# Substitutions in a nanobody directed at Protein S100

The target was Protein S100 from Salmoninae.

Target sequence: MAQPTPLEASLGALIMTFHKHAGSGDAKTLNKKELTNLIKAELPNIAGKGGPKVDDLMTMLDQDADGSVDFKEYITLIGSLAYACNCALVKSM

Starting nanobody, numbered sequentially along the chain: QVQLVESGGGSVQPGGSLRLSCVVSGYTIVIIYPGWFRQVPGKGLEWVSGIWVINGAAYYADSVKGRFTISQDNAKNTVYLQMNSLKPEDTAMYYCAALAFDTDEFYLGAYWGKGTQVTVSS

This is the structural model for those sequences.
Amino acid sequence: MAQPTPLEASLGALIMTFHKHAGSGDAKTLNKKELTNLIKAELPNIAGKGGPKVDDLMTMLDQDADGSVDFKEYITLIGSLAYACNCALVKSM
Amino acid sequence: QVQLVESGGGSVQPGGSLRLSCVVSGYTIVIIYPGWFRQVPGKGLEWVSGIWVINGAAYYADSVKGRFTISQDNAKNTVYLQMNSLKPEDTAMYYCAALAFDTDEFYLGAYWGKGTQVTVSS
């Protein structure tokens, strides 16, 4: 069996991370507690210290005001973070 | 430090238009998801609109869809809310808000403006 490339493994990790935390209720979304746990556990260096409070983050991400974040919103956030990190790298060059 | 400063509020008759602006200052900030919220005194905060900078996807609350348009000018670090066909129920304090990445502190933050008043009355 061919081993996944690093990029393929990264895509798998992104997908599995969402579903690891979206365990309650509708497995297709993250509620406030699940999103908080994901950020604390998986993004401690970016959002752990002094990062956004869960209420602010959920308020800005939860466009339907139903208290949840779906996979599309999660991936859009992750992509935006990758873009922002790259902007920081380019500035330091 | 990061500051969001709204402008463009004011009084207008029903059916009128206003354009809100929010200037984001902070040399070290990469804006990710700017948007607008509003609050009627004595009520909770209501999300109005947001736009993802990475792909330009814009979203609106049902109560404003078709009447309000969000846009961003990245060169000026400014977010706009064009409000058309205004109704008395649109009367509120309007807040600019953004998820943004601080490149110096290396973290994701939520930032809020102080608000601009919009009043729609006969």

Every structure and outcome here was predicted by computation rather than measured.

## Y27A, F106G and Y107K

We began with three aromatic residues of the binder, replaced through Y27A, F106G and Y107K. Y27 had only grazed target K91, while in CDR3, F106 had rested against target I46 and C85, and Y107 against I46 and G51.

This candidate's predicted affinity stayed about level, so the starting design remained the parent sequence. A27 still grazed K91, G106 brushed target N45 and I46, and K107 hydrogen-bonded to the backbone of N45 and K49. Those bonds may have offset the lost packing.

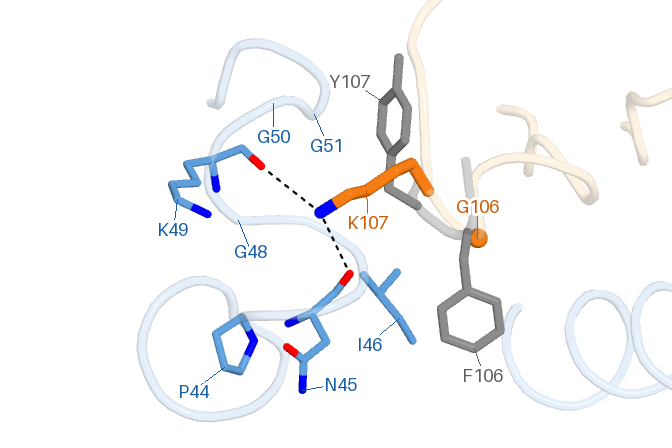
Y107K and F106G beside target N45, I46, K49 and G51, with old side chains in gray, new ones in orange and target residues in blue. These views use one predicted model apiece and draw its polar contacts as dashes; the discussion ignores those that don't recur across predictions.

## W52F, Y59E and L99W

Next came W52F, Y59E and L99W. Binder W52, in CDR2, had lain against target L61, T76 and L77, and Y59 against Q63. In CDR3, L99 had met target L57, M60 and L61.

Together, the substitutions greatly weakened predicted affinity and were dropped. The binder could not be placed reliably, leaving no new contacts to inspect. Shrinking one side chain and enlarging another around target L61 may have spoiled a hydrophobic fit.

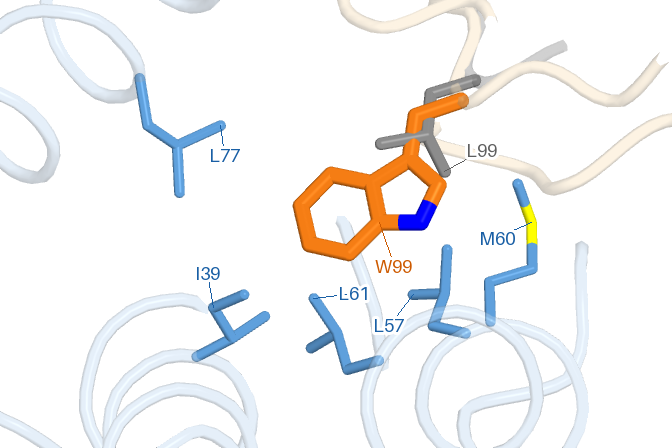
L99W with target L57, M60, L61 and L77.

## V30M, G35K, Y107H and A110S

This candidate combined V30M and G35K in CDR1 with Y107H and A110S in CDR3. V30 had touched target Y83 and A84, Y107 had touched I46 and G51, and A110 had touched M60. G35 had no steady partner.

With these substitutions, the binder was expected to bind more tightly, and it became the parent sequence. The longer M30 also reached target C87, while K35 lay along M60 and hydrogen-bonded to its backbone. S110 added target P52 and a hydrogen bond to D56, and H107 kept I46. The additions plausibly outweighed the packing lost by binder Y33, F37 and W52, though no single substitution could take the credit.

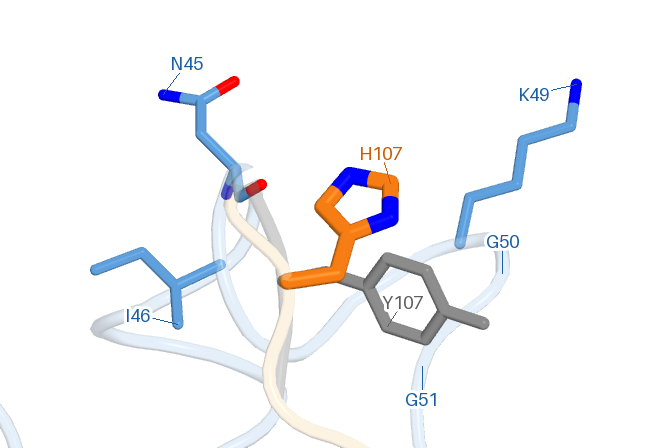
Y107H near target I46, K49, G50 and G51.

## P34N, D102S and F106L

We then had P34N, D102S and F106L. Neither P34 in CDR1 nor D102 in CDR3 had made steady contact, whereas F106 had leaned on target C85 and A88.

One would expect this candidate to bind far more weakly than the parent sequence, which was retained. No dependable arrangement of the complex emerged. A change in loop shape was possible, but the contacts did not explain the result.

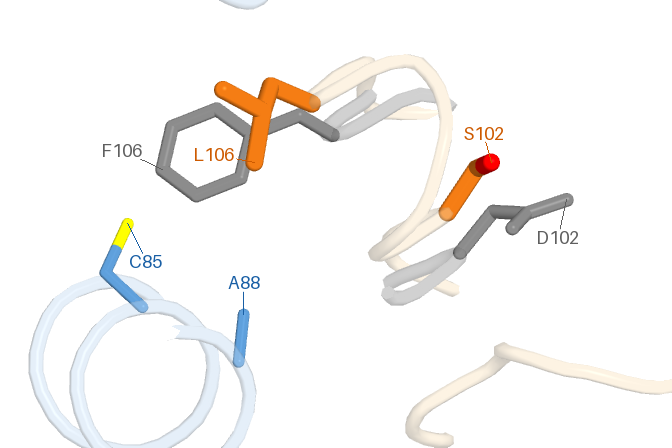
F106L and D102S with target C85 and A88.

## Y59R, A97I and F106I

Here the substitutions were Y59R, A97I and F106I. Binder Y59 had skimmed target Q63, A97 at the base of CDR3 had skimmed M60, and F106 had covered C85 and A88.

The combination sharply weakened modelled binding and was discarded. R59 formed a salt bridge with target E73, but I97 had no steady partner and I106 made only glancing contacts. Elsewhere, binder Y33, I54 and L99 lost their respective contacts with target Q63, G79 and M60. The salt bridge apparently could not make up for these scattered losses.

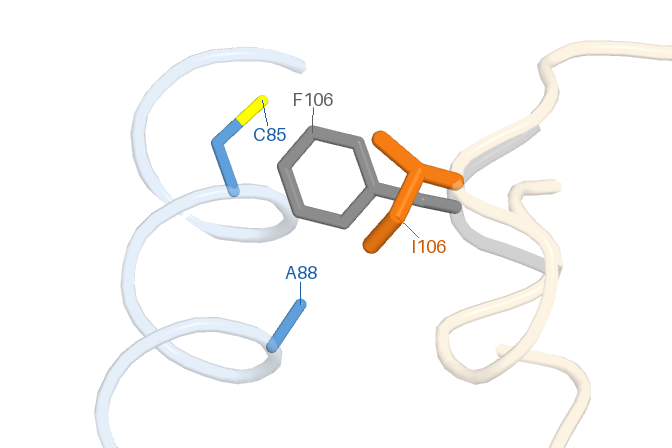
F106I beside target C85 and A88.

## W52L, A97G, H107F and L108E

This candidate carried W52L, A97G, H107F and L108E. W52 had contacted target T76 and L77, A97 had grazed M60, and H107 had met I46. Binder L108 had nestled among target I46, A47, P52 and L81, its backbone hydrogen-bonded to that of I46.

Per the model, binding moved far downward, and the parent sequence stood. The binder's position was uncertain. Putting a charged glutamate in the nonpolar surroundings of L108 was one likely cost, although the other substitutions could have contributed.

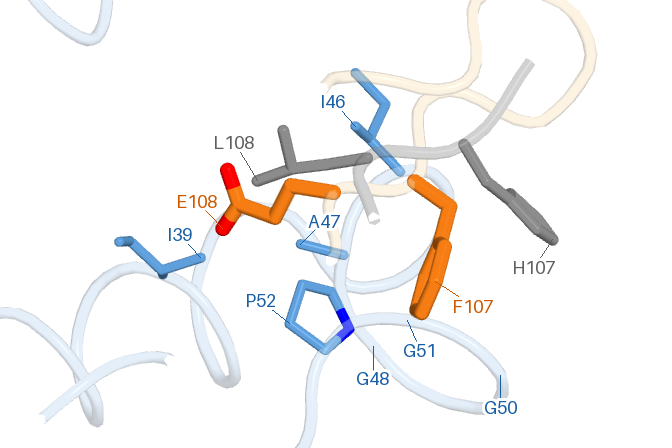
L108E and H107F laid onto the parent's pose, near target I46, A47 and P52.

## I32K, A98V and S110G

Then came I32K, A98V and S110G. I32 in CDR1 had lightly touched target S80, L81 and A84, and A98 had brushed M60. S110 had sat against target P52, D56 and M60, hydrogen-bonding to D56.

This candidate's predicted affinity sank far below that of the parent sequence, so it was set aside. It yielded no trustworthy pose. Glycine removed the hydroxyl available to D56, and lysine brought charge toward an uncharged patch; either might have hurt.

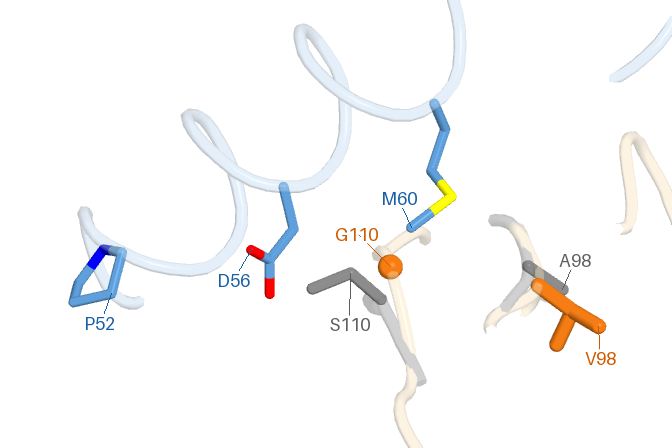
S110G and A98V with target P52, D56 and M60.

## A97L, F106V and H107L

A97L, F106V and H107L all fell in CDR3. A97 had just reached target M60, F106 had rested on C85 and A88, and H107 on I46.

The set weakened predicted affinity and was not kept. L97 now pressed against M60 and L107 retained I46, while V106 only skimmed target N45 and I46. Binder Y33 lost its hydrogen bond to target Q63, I54 lost G79, and S110 lost M60. The extra bulk may have gained local packing at the expense of the wider fit.

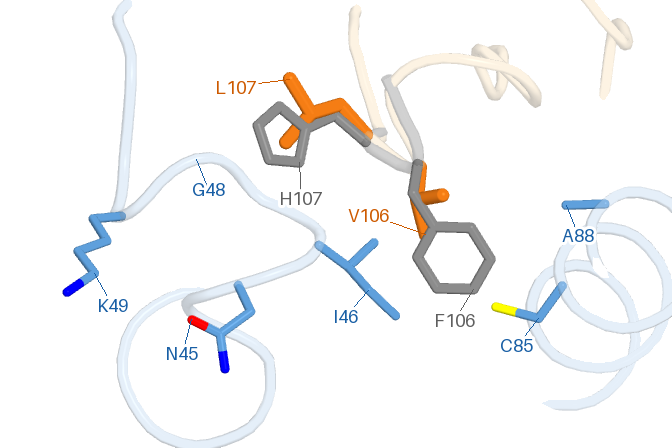
H107L and F106V among target N45, I46, C85 and A88.

## Y27W, I54S and L108I

We turned to Y27W, I54S and L108I. Y27 had no steady contact in this parent sequence, and I54 in CDR2 had lain on target G79. L108 had made its backbone bond to target I46 while contacting I46, A47, P52 and L81.

With these substitutions, the binder was expected to bind much less tightly, and none was carried forward. Its placement was unresolved. Isoleucine branches closer to the backbone than leucine and may have fitted poorly at 108, but that effect was not isolated.

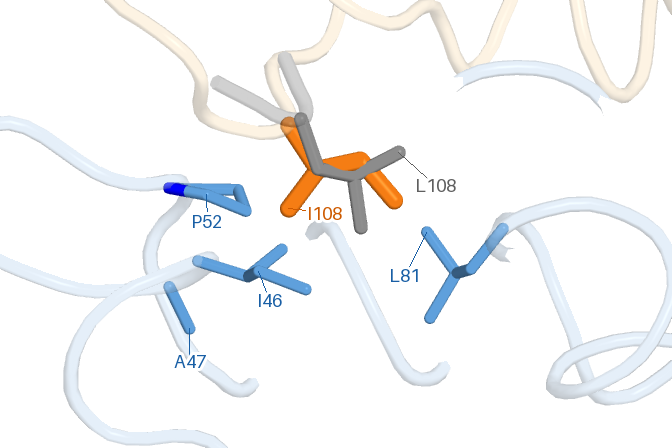
L108I with target I46, A47, P52 and L81.

## I32L, L108M and S110R

Next were I32L, L108M and S110R. I32 had grazed target S80, L81 and A84. L108 had occupied the site lined by target I46, A47, P52 and L81, and S110 had bonded to D56 while touching P52 and M60.

One would expect this candidate to bind far more weakly, so the parent sequence stayed. L32 settled on target S80, and R110 formed a salt bridge with D56. M108 kept the backbone bond but lay against target L57 and L81. Both CDR3 positions lost P52, and binder F101 and W112 also lost packing, suggesting that the longer side chains disturbed the loop's seating.

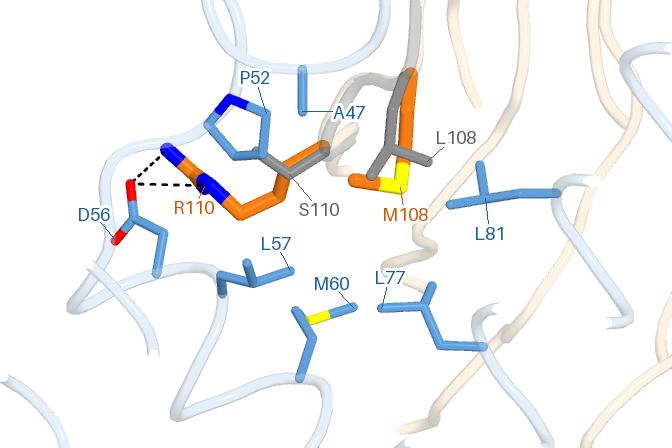
L108M and S110R near target P52, D56, L57 and L81.

## K35G, A57G and H107Y

K35G and H107Y restored starting residues, alongside A57G in CDR2. K35 had lain along target M60 and bonded to its backbone, H107 had touched I46, and binder A57 had no steady partner.

These substitutions weakened computed binding and were dropped. Neither glycine made steady contact, and Y107 rested on target G51. Binder Y33, F37 and W52 regained their earlier packing, but I54 lost target G79 and L108 lost A47 and P52. This supported a contribution from K35, H107 or both.

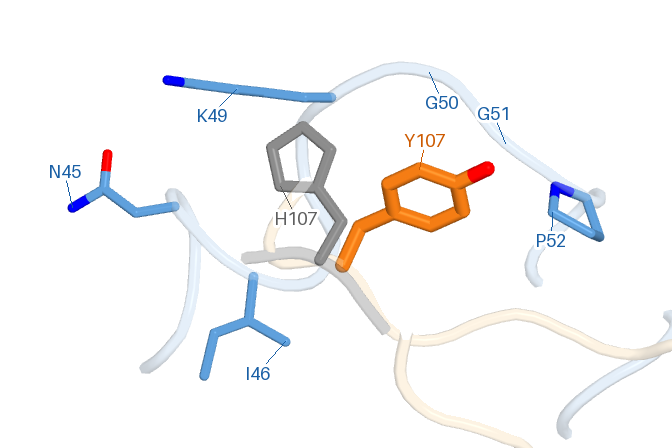
H107Y beside target I46, G50, G51 and P52.

## I31F, Y33K and P34N

I31F, Y33K and P34N clustered in CDR1. Of the old residues, only Y33 had a steady contact, a hydrogen bond to target Q63.

Per the model, binding moved upward, and this candidate became the parent sequence. K33 kept the Q63 bond, lay against target M60 and bonded to its backbone. N34 grazed M60, and F31 made no steady contact. Binder K35 switched its backbone bonding from target M60 to T59 and D62, and W52 regained L61, though I54 and S110 each lost some packing. The paired lysines plausibly suited the carbonyls exposed at the end of this target helix, but the substitutions were not tested separately.

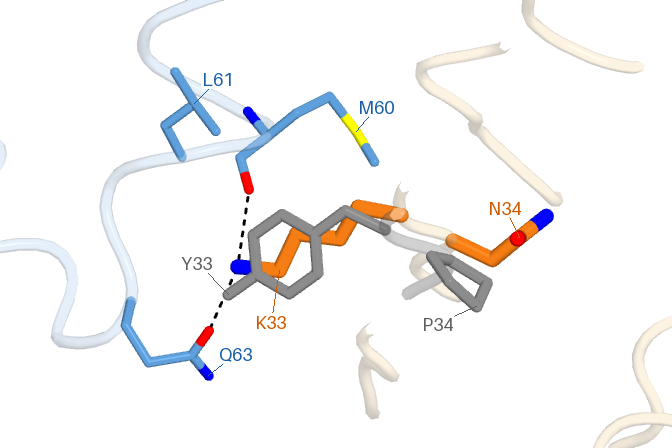
Y33K and P34N with target M60, L61 and Q63.

## N34L, W52Y, A98G and L99I

The new parent sequence received N34L, W52Y, A98G and L99I. N34 and A98 had brushed target M60. W52 had spanned target L61, T76 and L77, and L99 had reached P52, L57, M60 and L61.

Predicted affinity fell far below that of the parent sequence, which was kept. L34 and G98 still brushed M60. Y52 retained target T76 and bonded to E73 but lost L61 and L77, while I99 lost P52. Gains elsewhere, including a salt bridge from binder K33 to E73, seemingly could not replace that hydrophobic packing.

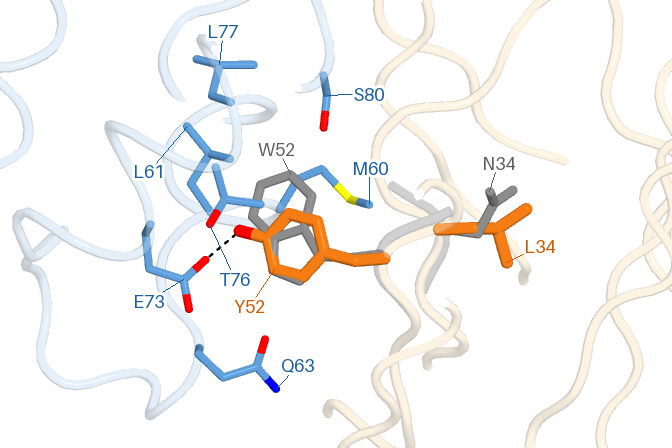
W52Y and N34L near target M60, L61, E73, T76 and L77.

## W52F, L99Y, F106L and G109H

Here we had W52F, L99Y, F106L and G109H. W52 and L99 had shared the patch around target L61, F106 had contacted C85 and A88, and G109 had just touched P52.

The combination greatly reduced predicted affinity and was discarded. With no reliable model of the complex, the cause remained open. Rings at binder positions 99 and 109 might have crowded the interface, while phenylalanine offered less surface than tryptophan at 52.

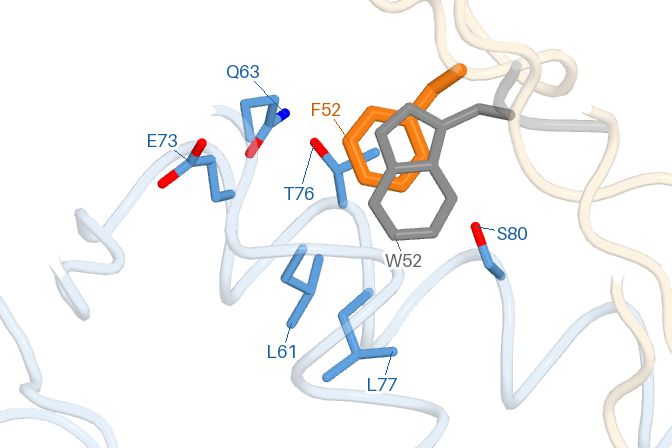
W52F with target L61, E73, T76 and L77.

## M30I, K33R, K35G and H107Y

This candidate carried M30I, K33R, K35G and H107Y. M30 had covered target Y83, A84 and C87. Both lysines had lain against target M60, with K33 bonding to M60 and Q63, and K35 to T59 and D62. H107 had touched target G50 and bonded to the K49 backbone.

The binder was now expected to bind much less tightly, so the parent sequence remained. I30 preserved its partners, but R33 kept only the M60 backbone bond, G35 had no steady contact, and Y107 merely grazed I46. Binder L99 and S110 lost contacts too. The thinned hydrogen-bond network was a likely cause.

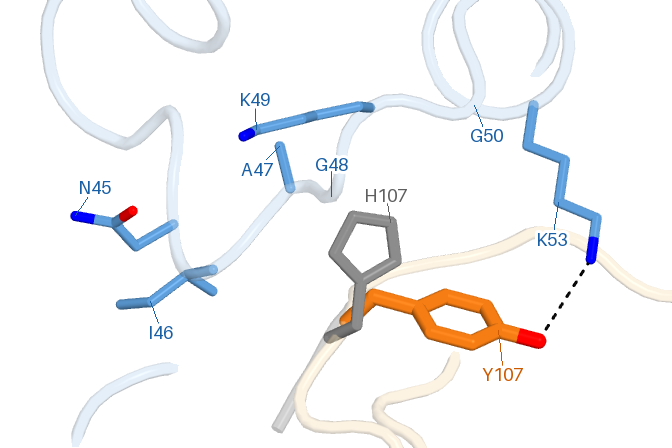
H107Y near target I46, K49, G50 and K53.

## K35L, W52T and L108N

We moved to K35L, W52T and L108N, one in each CDR. K35 had bonded to the backbone of target T59 and D62, and W52 had covered L61, T76 and L77. L108 had bonded to target I46 and sat among A47, P52 and L81.

One would expect far weaker binding from this candidate, and it was not kept. No convincing pose was found. Leucine's side chain cannot donate hydrogen bonds, and threonine and asparagine offer little nonpolar surface, so all three sites may have suffered.

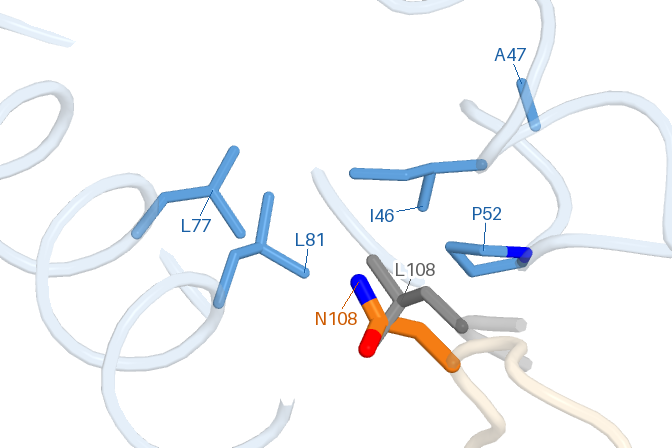
L108N among target I46, A47, P52 and L81.

## K35W, Y59T, L99V and L108M

Then came K35W, Y59T, L99V and L108M. K35 had held the backbone of target T59 and D62, and binder Y59 had rested on Q63. L99 had contacted target P52, L57, M60 and L61, and the L108 side chain had met A47, P52 and L81.

These substitutions strongly weakened modelled binding and were dropped. W35 lay against target M60 and L61 without the lysine's bonds, and the binder's new T59 only skimmed target D64. V99 lost P52 and L61, M108 lost A47 and P52, and binder S110 and W112 each lost a hydrogen bond. The new aromatic packing was apparently too little compensation.

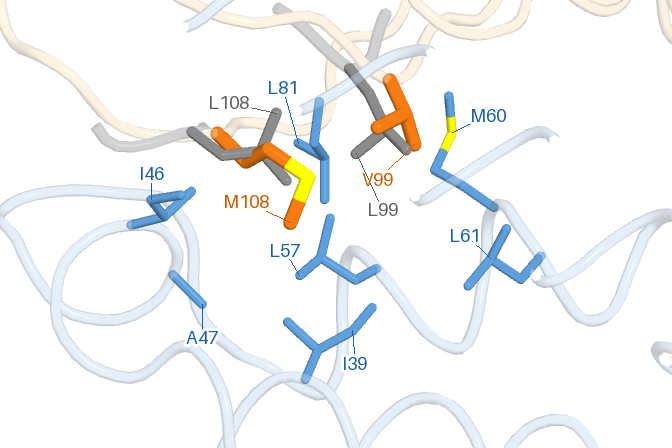
L108M and L99V with target I46, A47, L57, M60, L61 and L81.

## V53I, A57I and F106L

This candidate combined V53I and A57I in CDR2 with F106L. Binder V53 and A57 had no steady contacts, while F106 had leaned on target C85 and A88.

Per the model, binding moved upward, making this the parent sequence. Neither isoleucine made steady contact, and L106 only brushed target N45, I46 and A88, although binder F101 gained packing against L81. The contacts did not clearly explain the gain; a subtle change in how the loops sat was one possibility.

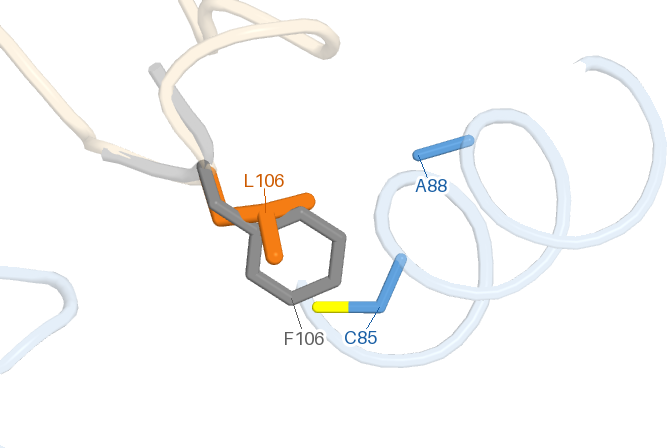
F106L beside target C85 and A88.

## W52L, L99W, D104E and H107T

Next were W52L, L99W, D104E and H107T. W52 had covered target L61, T76 and L77 and bonded to E73, while L99 had met P52, L57, M60 and L61. D104 had formed a salt bridge with target K91, and H107 had touched I46 and G50 and bonded to the K49 backbone.

This candidate's predicted affinity sank far below that of the parent sequence, which stood. The binder could not be positioned with confidence. As with the earlier pairing of W52F and L99W, a smaller residue at 52 and a larger one at 99 may have mismatched the target's surface.

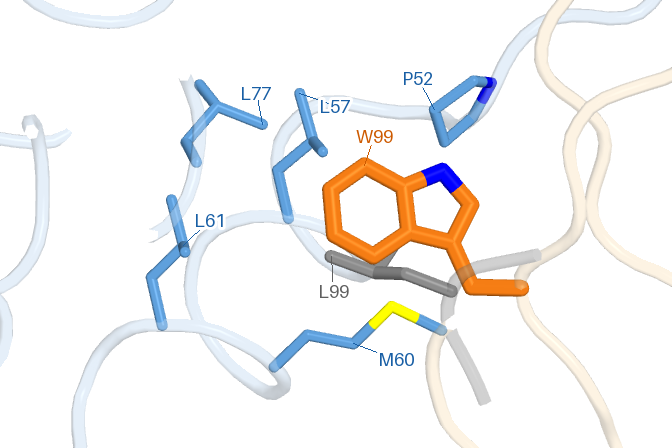
L99W near target P52, L57, M60 and L61.

## What the predictions favored

The best design came from the V53I, A57I and F106L candidate, which had inherited V30M, I31F, Y33K, P34N, G35K, Y107H and A110S. It was predicted to bind far better than the starting nanobody, with a confidently modelled interface.

Final sequence: QVQLVESGGGSVQPGGSLRLSCVVSGYTIMFIKNKWFRQVPGKGLEWVSGIWIINGIAYYADSVKGRFTISQDNAKNTVYLQMNSLKPEDTAMYYCAALAFDTDELHLGSYWGKGTQVTVSS

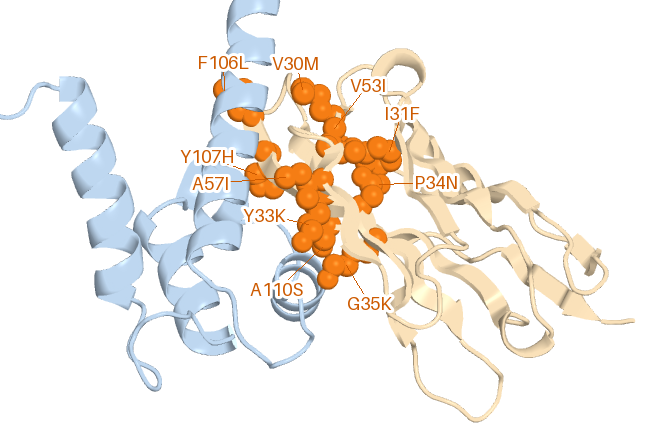
The whole final complex, with the target in pale blue, the binder in pale orange and side chains that differ from the start as orange spheres.

The predictions favored a closely fitted hydrophobic center. Binder W52 covered target L61, T76 and L77, and L99 met P52, L57, M60 and L61. Binder L108 sat among target A47, P52 and L81 while pairing its backbone with I46. Nonpolar M30 and F101 extended the interface along the target helix from L81 to C87.

Around that center, they favored hydrogen-bond donors: lysines at binder positions 33 and 35 for the backbone of target T59, M60 and D62, histidine at 107 for the K49 backbone, and a small serine at 110 for D56 and the K53 backbone. Salt bridges joined binder K33 to target E73 and binder D104 to target K91. Position 106 did not need an aromatic ring.

The predictions argued against resizing or adding polarity to binder W52, L99 and L108, removing K35, or trading packing for a new salt bridge. Every candidate that replaced W52, L99 or L108 fared far worse, even with conservative substitutions. Since substitutions always came in groups, these preferences rested on recurring patterns rather than tests of single residues.